# Editing a minibinder against a helix-turn-helix protein

Our target is a helix-turn-helix domain-containing protein from Chromatiaceae, possibly just one domain of it.

Target sequence: MQLTNAETASLLGVHPRTYRGWLATGQAAPAAVRLLAILAGFVPWVGWDGWEVERGLLFPPGYTRGGIAPGEFFALVFYRQQVSEQRRLLLEREARITQLQAEVAALDERVERLQAQRSGVARSRYRRR

Starting binder: SRLSSPRFQEYLGLAARLFMRMREAGVRVPRRVKRALRRFIARFDEAMADPDDEEKEERAEEALLDFIDALEEVLEEAEEAAQ

Predicted structure:
Amino acid sequence: MQLTNAETASLLGVHPRTYRGWLATGQAAPAAVRLLAILAGFVPWVGWDGWEVERGLLFPPGYTRGGIAPGEFFALVFYRQQVSEQRRLLLEREARITQLQAEVAALDERVERLQAQRSGVARSRYRRR
Amino acid sequence: SRLSSPRFQEYLGLAARLFMRMREAGVRVPRRVKRALRRFIARFDEAMADPDDEEKEERAEEALLDFIDALEEVLEEAEEAAQ
């Protein structure tokens, strides 16, 4: 089966003039190969080896079910922000707990002193007697 | 270079036509077709990086023919199922 240059350009979705320019520079085959990869749903970026796009969903390597919708990916950005804020709040609460624990320890010490003073006063009262 | 030859470009055009026919027919791209295409891309890239290596060019063309074979099998199965 033979294809004319015009038929090939049409299948690749490019203007025949563009395709002829590719032939003149020797770039038609590389461009066609990349287009086929994209149309098959392959992800061309470094770090995404094995990832595929199918019917608007993004699939991790080896997965054929449970694809990730764009909205789910956007929600991940919000979850990261939420986790960061929760981490900040946890640190503030830990500091406040430490401060409150120190205050309780100081109050306990003061109560002991007041109780010792009261016992001493009561003991002094009975000396006379 | 074999990868720039009219024959190679005819094979590539055929692969593209068969791939598009498969998609237009509503046929989901089977794993065997995706695997064959990924293999072809890998060998094509290796051959392009080393243009003096005839063996790499031969492997790339062989992988392209394997990809075409996979596409034809899928289309034949789809045609038989429609009868």

Every structure and outcome here is a computed prediction, untested by experiment.

## Mutant 1: Q9L

We begin with Q9L, which comes out level with our baseline, the starting binder, in the prediction. Glutamine 9, in the binder's first helix, only grazes target Y19, L23 and A28. Leucine packs on target A29, and binder F8, R23 and R28 pick up contacts, but binder R31 loses its salt bridge to target E52. Perhaps these changes cancel. We keep the baseline.

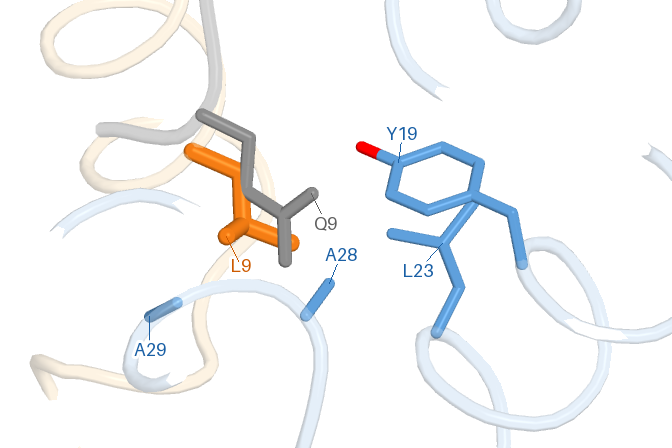
Q9L beside target Y19, L23, A28 and A29, with the old side chain gray, the new one orange and the target's residues blue. Dashes in these pictures mark polar contacts in a single prediction; the text counts only contacts that most of the models share.

## Mutant 2: E10H+R31E+I41V+D45E

E10H+R31E+I41V+D45E comes out behind. The model cannot place this binder confidently, so we have only the old contacts to go on. In the second helix, binder R31 pairs with target E52, D45 pairs with target R34, and I41 fills a hydrophobic patch. Putting a glutamate opposite E52 could cause repulsion, but we can't separate that from the other edits.

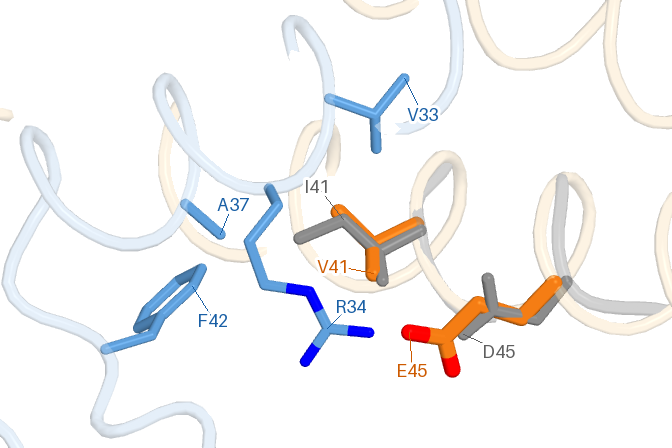
I41V and D45E with target V33, R34, A37 and F42.

## Mutant 3: L3V+Q9M+E10N+G13A

With L3V+Q9M+E10N+G13A, the prediction puts us far ahead. Binder M9 now packs against target Y19, A28 and A29, a nonpolar surface that plausibly suits a flexible, greasy side chain. Binder M20 also reaches target L39. Binder V3 still brushes target A29, and N10 keeps the contact with target Q2. Alanine at 13 touches the target only lightly, though it generally steadies a helix better than glycine. The credit belongs to the set, and we carry all four edits into a new baseline.

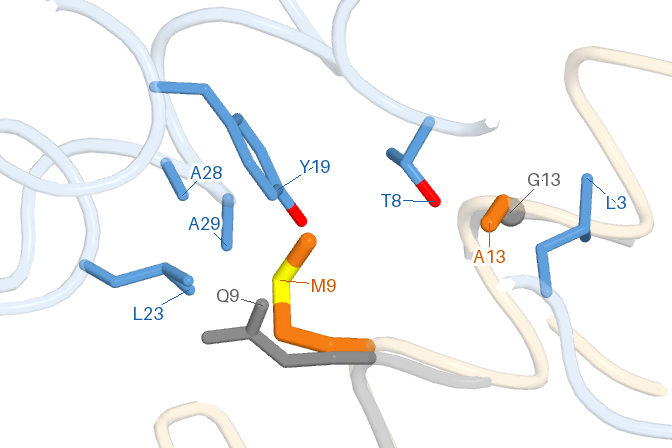
Q9M and G13A with target L3, T8, Y19, L23, A28 and A29.

## Mutant 4: N10R+R31P+R38K+I41V

N10R+R31P+R38K+I41V falls far behind. Binder positions 10 and 31 lose steady contact with the target, and proline may also disturb the second helix. Binder K38 still lies against target F42, but the salt bridges from both 31 and 38 to target E52 are gone. The smaller binder V41 meets target V33 instead of A37 and F42. Any of these changes could contribute.

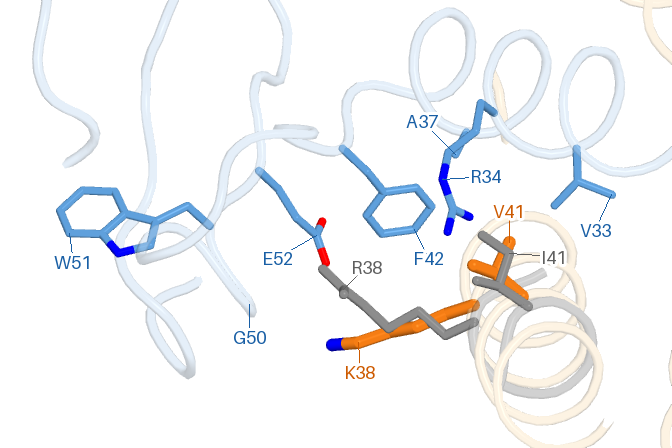
R38K and I41V with target V33, R34, A37, F42, G50, W51 and E52.

## Mutant 5: M9F

Next is M9F, and it lands far behind the baseline. Yet phenylalanine touches the same target residues as methionine: Y19, A28 and A29. Elsewhere, binder M20 leaves target L39, while binder D45 gains a salt bridge to target R34. A rigid ring may shift how the helix sits, but the contacts don't really explain so large a drop.

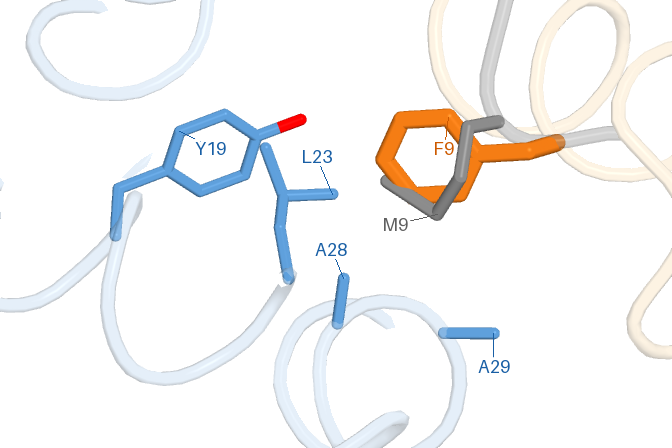
M9F with target Y19, L23, A28 and A29.

## Mutant 6: V3L+R31I+R38Y+I41L

V3L+R31I+R38Y+I41L also trails by a wide margin. Binder positions 3 and 41 keep their partners, and Y38 still packs on target F42. However, neither isoleucine nor tyrosine can replace an arginine's salt bridge to target E52. Binder F19 also loses target L36, and binder K34 loses target F42. New packing from binder N10 and A13 apparently doesn't compensate.

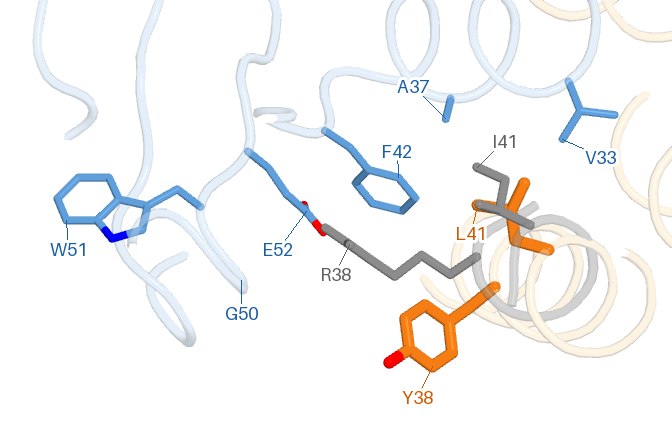
I41L and R38Y with target V33, A37, F42, G50, W51 and E52.

## Mutant 7: L14Y

L14Y comes out ahead in the prediction. Leucine 14, in the binder's first helix, only skims M1 and L3 at the target's N-terminus. Tyrosine packs against that M1, probably because its ring reaches farther and offers a broad face to the methionine. This edit stands alone, so we can give it the credit, and Y14 joins the baseline.

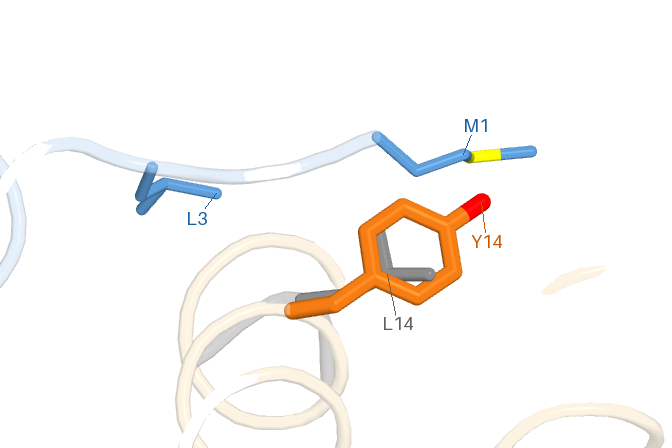
L14Y with target M1 and L3.

## Mutant 8: R38K+F67Y

For R38K+F67Y, the prediction is far behind the new baseline. Binder R38 lies against target F42 and G50 and pairs with E52. Lysine keeps only F42, so matching the charge may not replace arginine's reach and flat tip. In the third helix, binder position 67 loses its light touch on target L36, and several first-helix contacts vanish too. Either edit could be responsible.

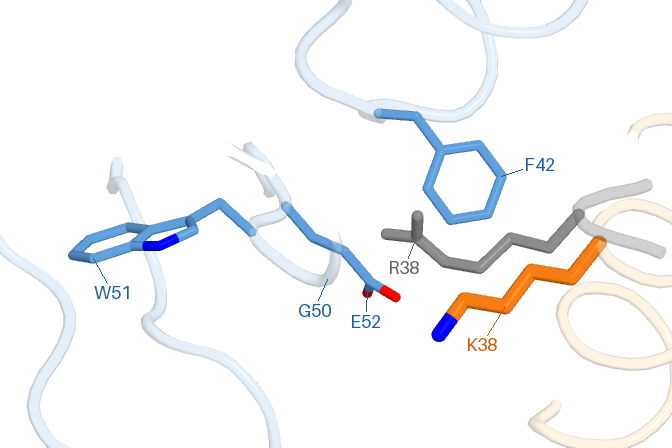
R38K with target F42, G50, W51 and E52.

## Mutant 9: L37A

L37A alone leaves the binder far behind. Leucine 37, in the second helix, spans target L36 and F42, whereas alanine reaches only F42. The losses spread to the first helix, where binder R17, F19 and M20 part from target L3, L36 and L11, respectively. That suggests the leucine helps seat both helices.

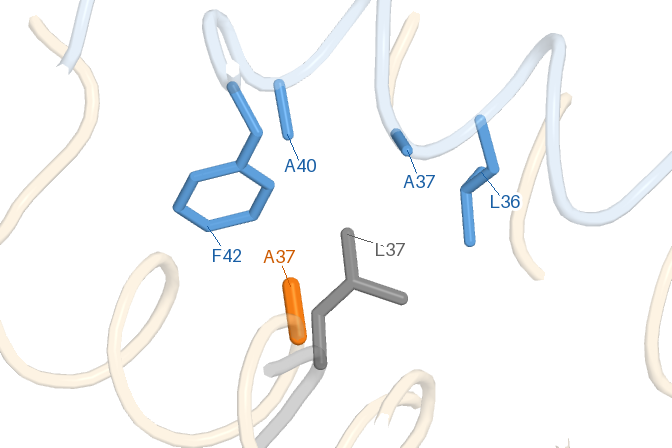
L37A with target L36, A37, A40 and F42.

## Mutant 10: R38Y+I41L

R38Y+I41L comes out far behind, with no reliable placement on the target. We saw both edits in mutant 6, and now we learn that the pair hurts even with binder R31 intact. Tyrosine removes a charge that pairs with target E52. Leucine branches differently from isoleucine, which fits against target V33, A37 and F42. We can't tell which matters more.

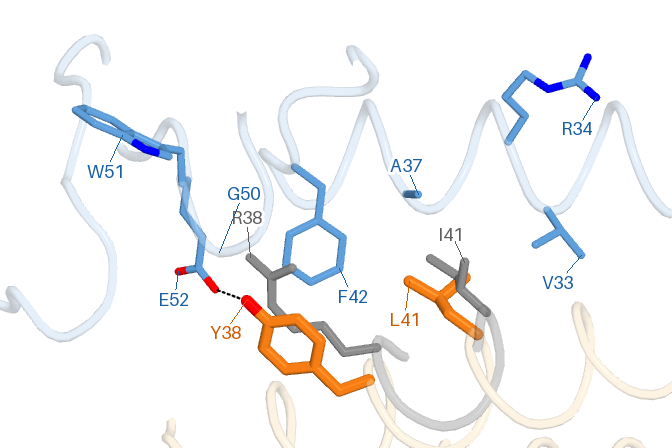
I41L and R38Y with target V33, R34, A37, F42, G50, W51 and E52.

## Mutant 11: L12M+R23A+V29I+R38K

Now L12M+R23A+V29I+R38K, which ends up far behind. Its position on the target is uncertain. In the baseline, binder L12 sits on target A29, A32 and V33, and binder R23 on target L39, while V29 is a binder loop residue with no steady target contact. These edits could disturb the packing of both helices, since R38 changes as well.

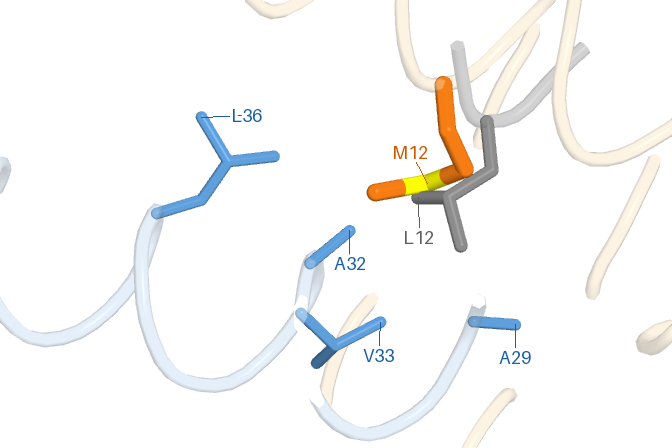
L12M with target A29, A32, V33 and L36.

## Mutant 12: L12A

L12A by itself drops far behind, and the model no longer settles on a binding arrangement. Look at the partners of this first-helix leucine: target A29, A32 and V33 are all small and nonpolar. The binder probably has to supply the bulk here, and a methyl group would leave a gap.

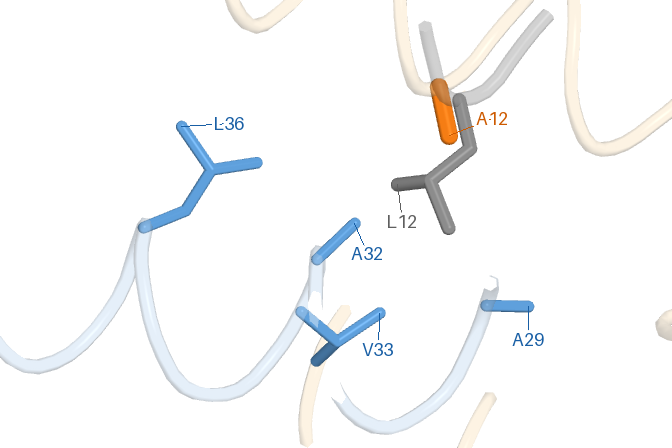
L12A with target A29, A32, V33 and L36.

## Mutant 13: A13V+R23Y+F40N+I41V

The prediction places A13V+R23Y+F40N+I41V far behind, again without a trustworthy complex. In the baseline, binder A13 packs on target T8, R23 on target L39, and both F40 and I41 on target V33. Asparagine brings polarity to a nonpolar patch, and valine is less comfortable in a helix than alanine. Both are possible causes, and neither is isolated.

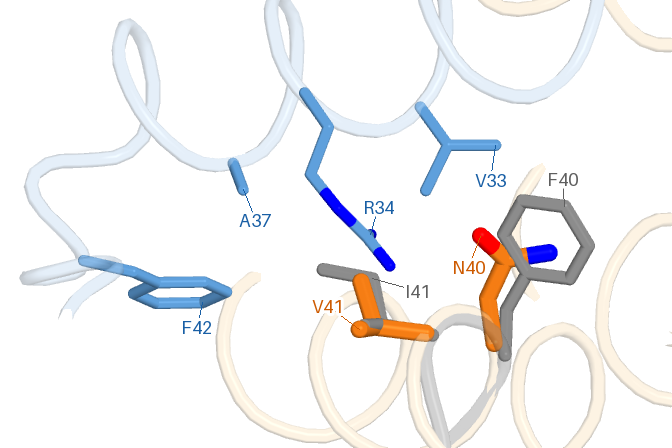
I41V and F40N, laid onto the earlier design's pose, with target V33, R34, A37 and F42.

## Mutant 14: K34R

K34R keeps the charge, yet comes out behind. Lysine 34, in the binder's second helix, packs on target F42 and bridges to both E52 and E54. Arginine keeps E52 and hydrogen-bonds to the backbone of target A40, but gives up F42 and E54. Binder R31 also loses its bridge to E52. The slimmer lysine seems to fit this cluster better.

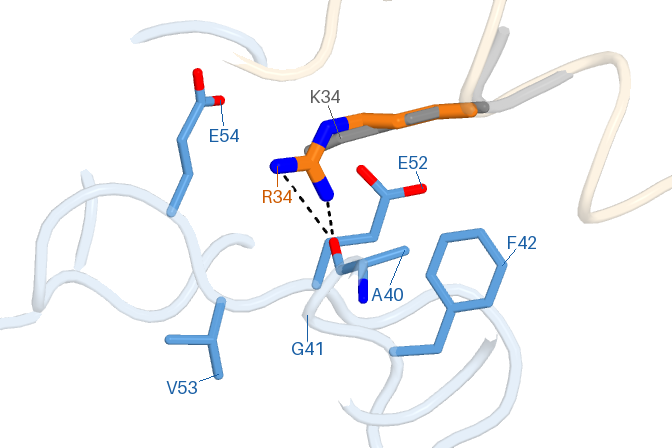
K34R with target A40, G41, F42, E52, V53 and E54.

## Mutant 15: F19S+K34R+I41T+F67Y

F19S+K34R+I41T+F67Y finishes far behind and cannot be placed with confidence. Binder F19 normally covers target L36, L39 and A40, and I41 covers the neighboring hydrophobic patch. Small polar side chains would likely fill both poorly. We know K34R is unfavorable alone, but not how much the others add.

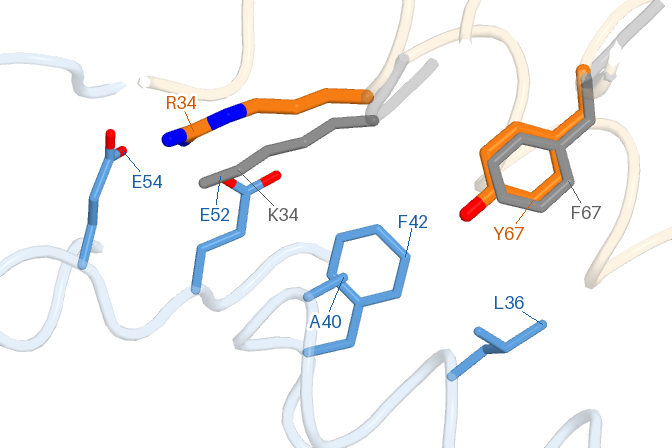
K34R and F67Y, laid onto the earlier design's pose, with target L36, A40, F42, E52 and E54.

## Mutant 16: N10R+R23K+L37F+R38K

With N10R+R23K+L37F+R38K, we are far behind, and the predicted arrangement is unreliable. Binder N10 only brushes target Q2 in this baseline, while R23 rests on target L39. Binder L37 and R38 both lean on target F42, so enlarging one and shortening the other might upset that fit.

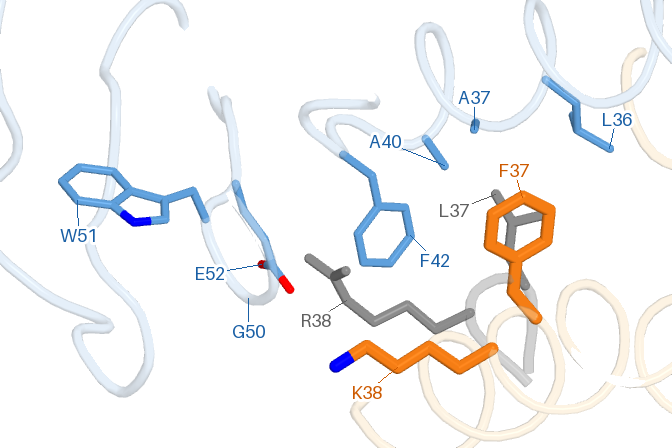
L37F and R38K with target L36, A37, A40, F42, G50, W51 and E52.

## Mutant 17: F40L+M48R

F40L+M48R moves ahead in the prediction. Both edits sit in the second helix. Binder position 40 gives up its packing on target V33, while position 48 goes from grazing target P30 to packing against it. Arginine's long stem may rest on the proline ring while its charge stays in water. We can't credit either edit alone, and both enter the baseline.

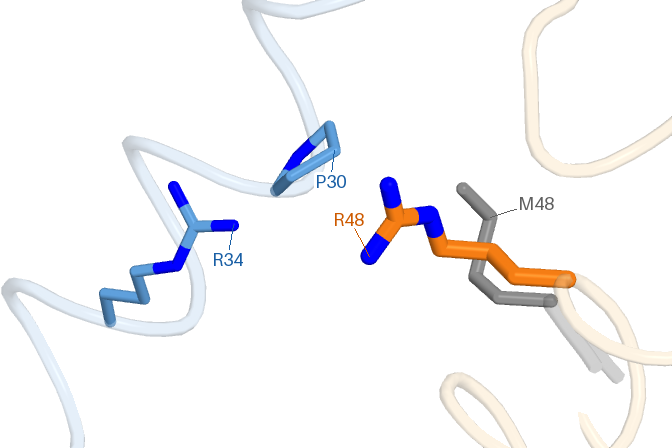
M48R with target P30 and R34.

## Mutant 18: L37F

L37F, now on its own, comes out far behind, with no dependable placement. The binder's leucine fits against target L36 and F42, where an aromatic ring may be too bulky. Recall that alanine also fared badly here. Together, these results suggest a space sized for leucine.

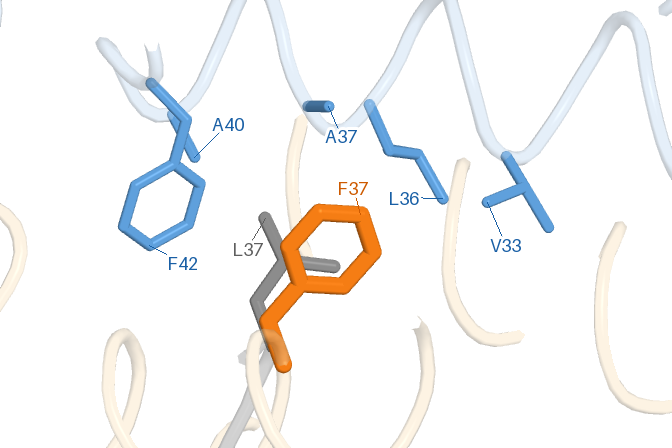
L37F with target V33, L36, A37, A40 and F42.

## Mutant 19: A16P+R48A

A16P+R48A puts the binder far behind, and the model cannot position it confidently. Binder A16 lightly touches target L11 and L36 from the middle of the first helix, which proline could kink. Alanine at 48 would probably lose the packing on target P30. The two effects remain entangled.

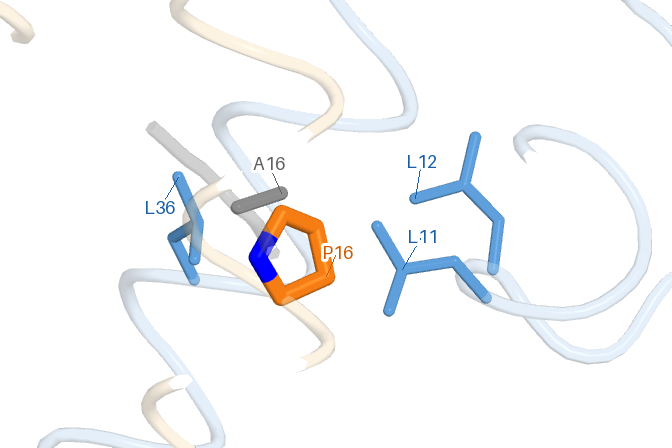
A16P, laid onto the earlier design's pose, with target L11, L12 and L36.

## What this target wants

The best design is mutant 17, which carries L3V+Q9M+E10N+G13A+L14Y+F40L+M48R. It comes out far ahead of the starting binder, with a confidently predicted interface.

Final binder: SRVSSPRFMNYLAYAARLFMRMREAGVRVPRRVKRALRRLIARFDEARADPDDEEKEERAEEALLDFIDALEEVLEEAEEAAQ

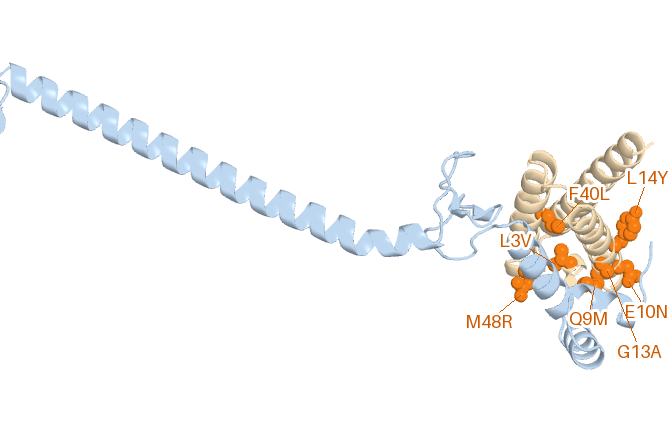
The final complex, with the target pale blue, the binder pale orange and side chains that differ from the start as orange spheres.

The predictions favor well-fitted hydrophobic side chains along the target helix running from A28 to A40. The clearest cases are binder L12, on target A29, A32 and V33, and binder L37, on target L36 and F42. Binder F19, I41 and F44 extend that surface, though none is tested alone. At the edges, the favored binder has methionine at 9 against target Y19, tyrosine at 14 against target M1, and arginine at 48 against target P30.

The predictions also favor positive charge facing target E52 and E54, supplied by binder R28, R31, K34 and R38. Shape seems to matter too: lysine does better than arginine at 34, and every mutant replacing R38 falls far behind, although always alongside other edits.

On the binder, the predictions argue against shrinking L12 or L37 to alanine and against phenylalanine at 9 or 37. More tentatively, they argue against prolines in the contact helices, small polar residues on the hydrophobic face, and stripping away the charges that meet target E52.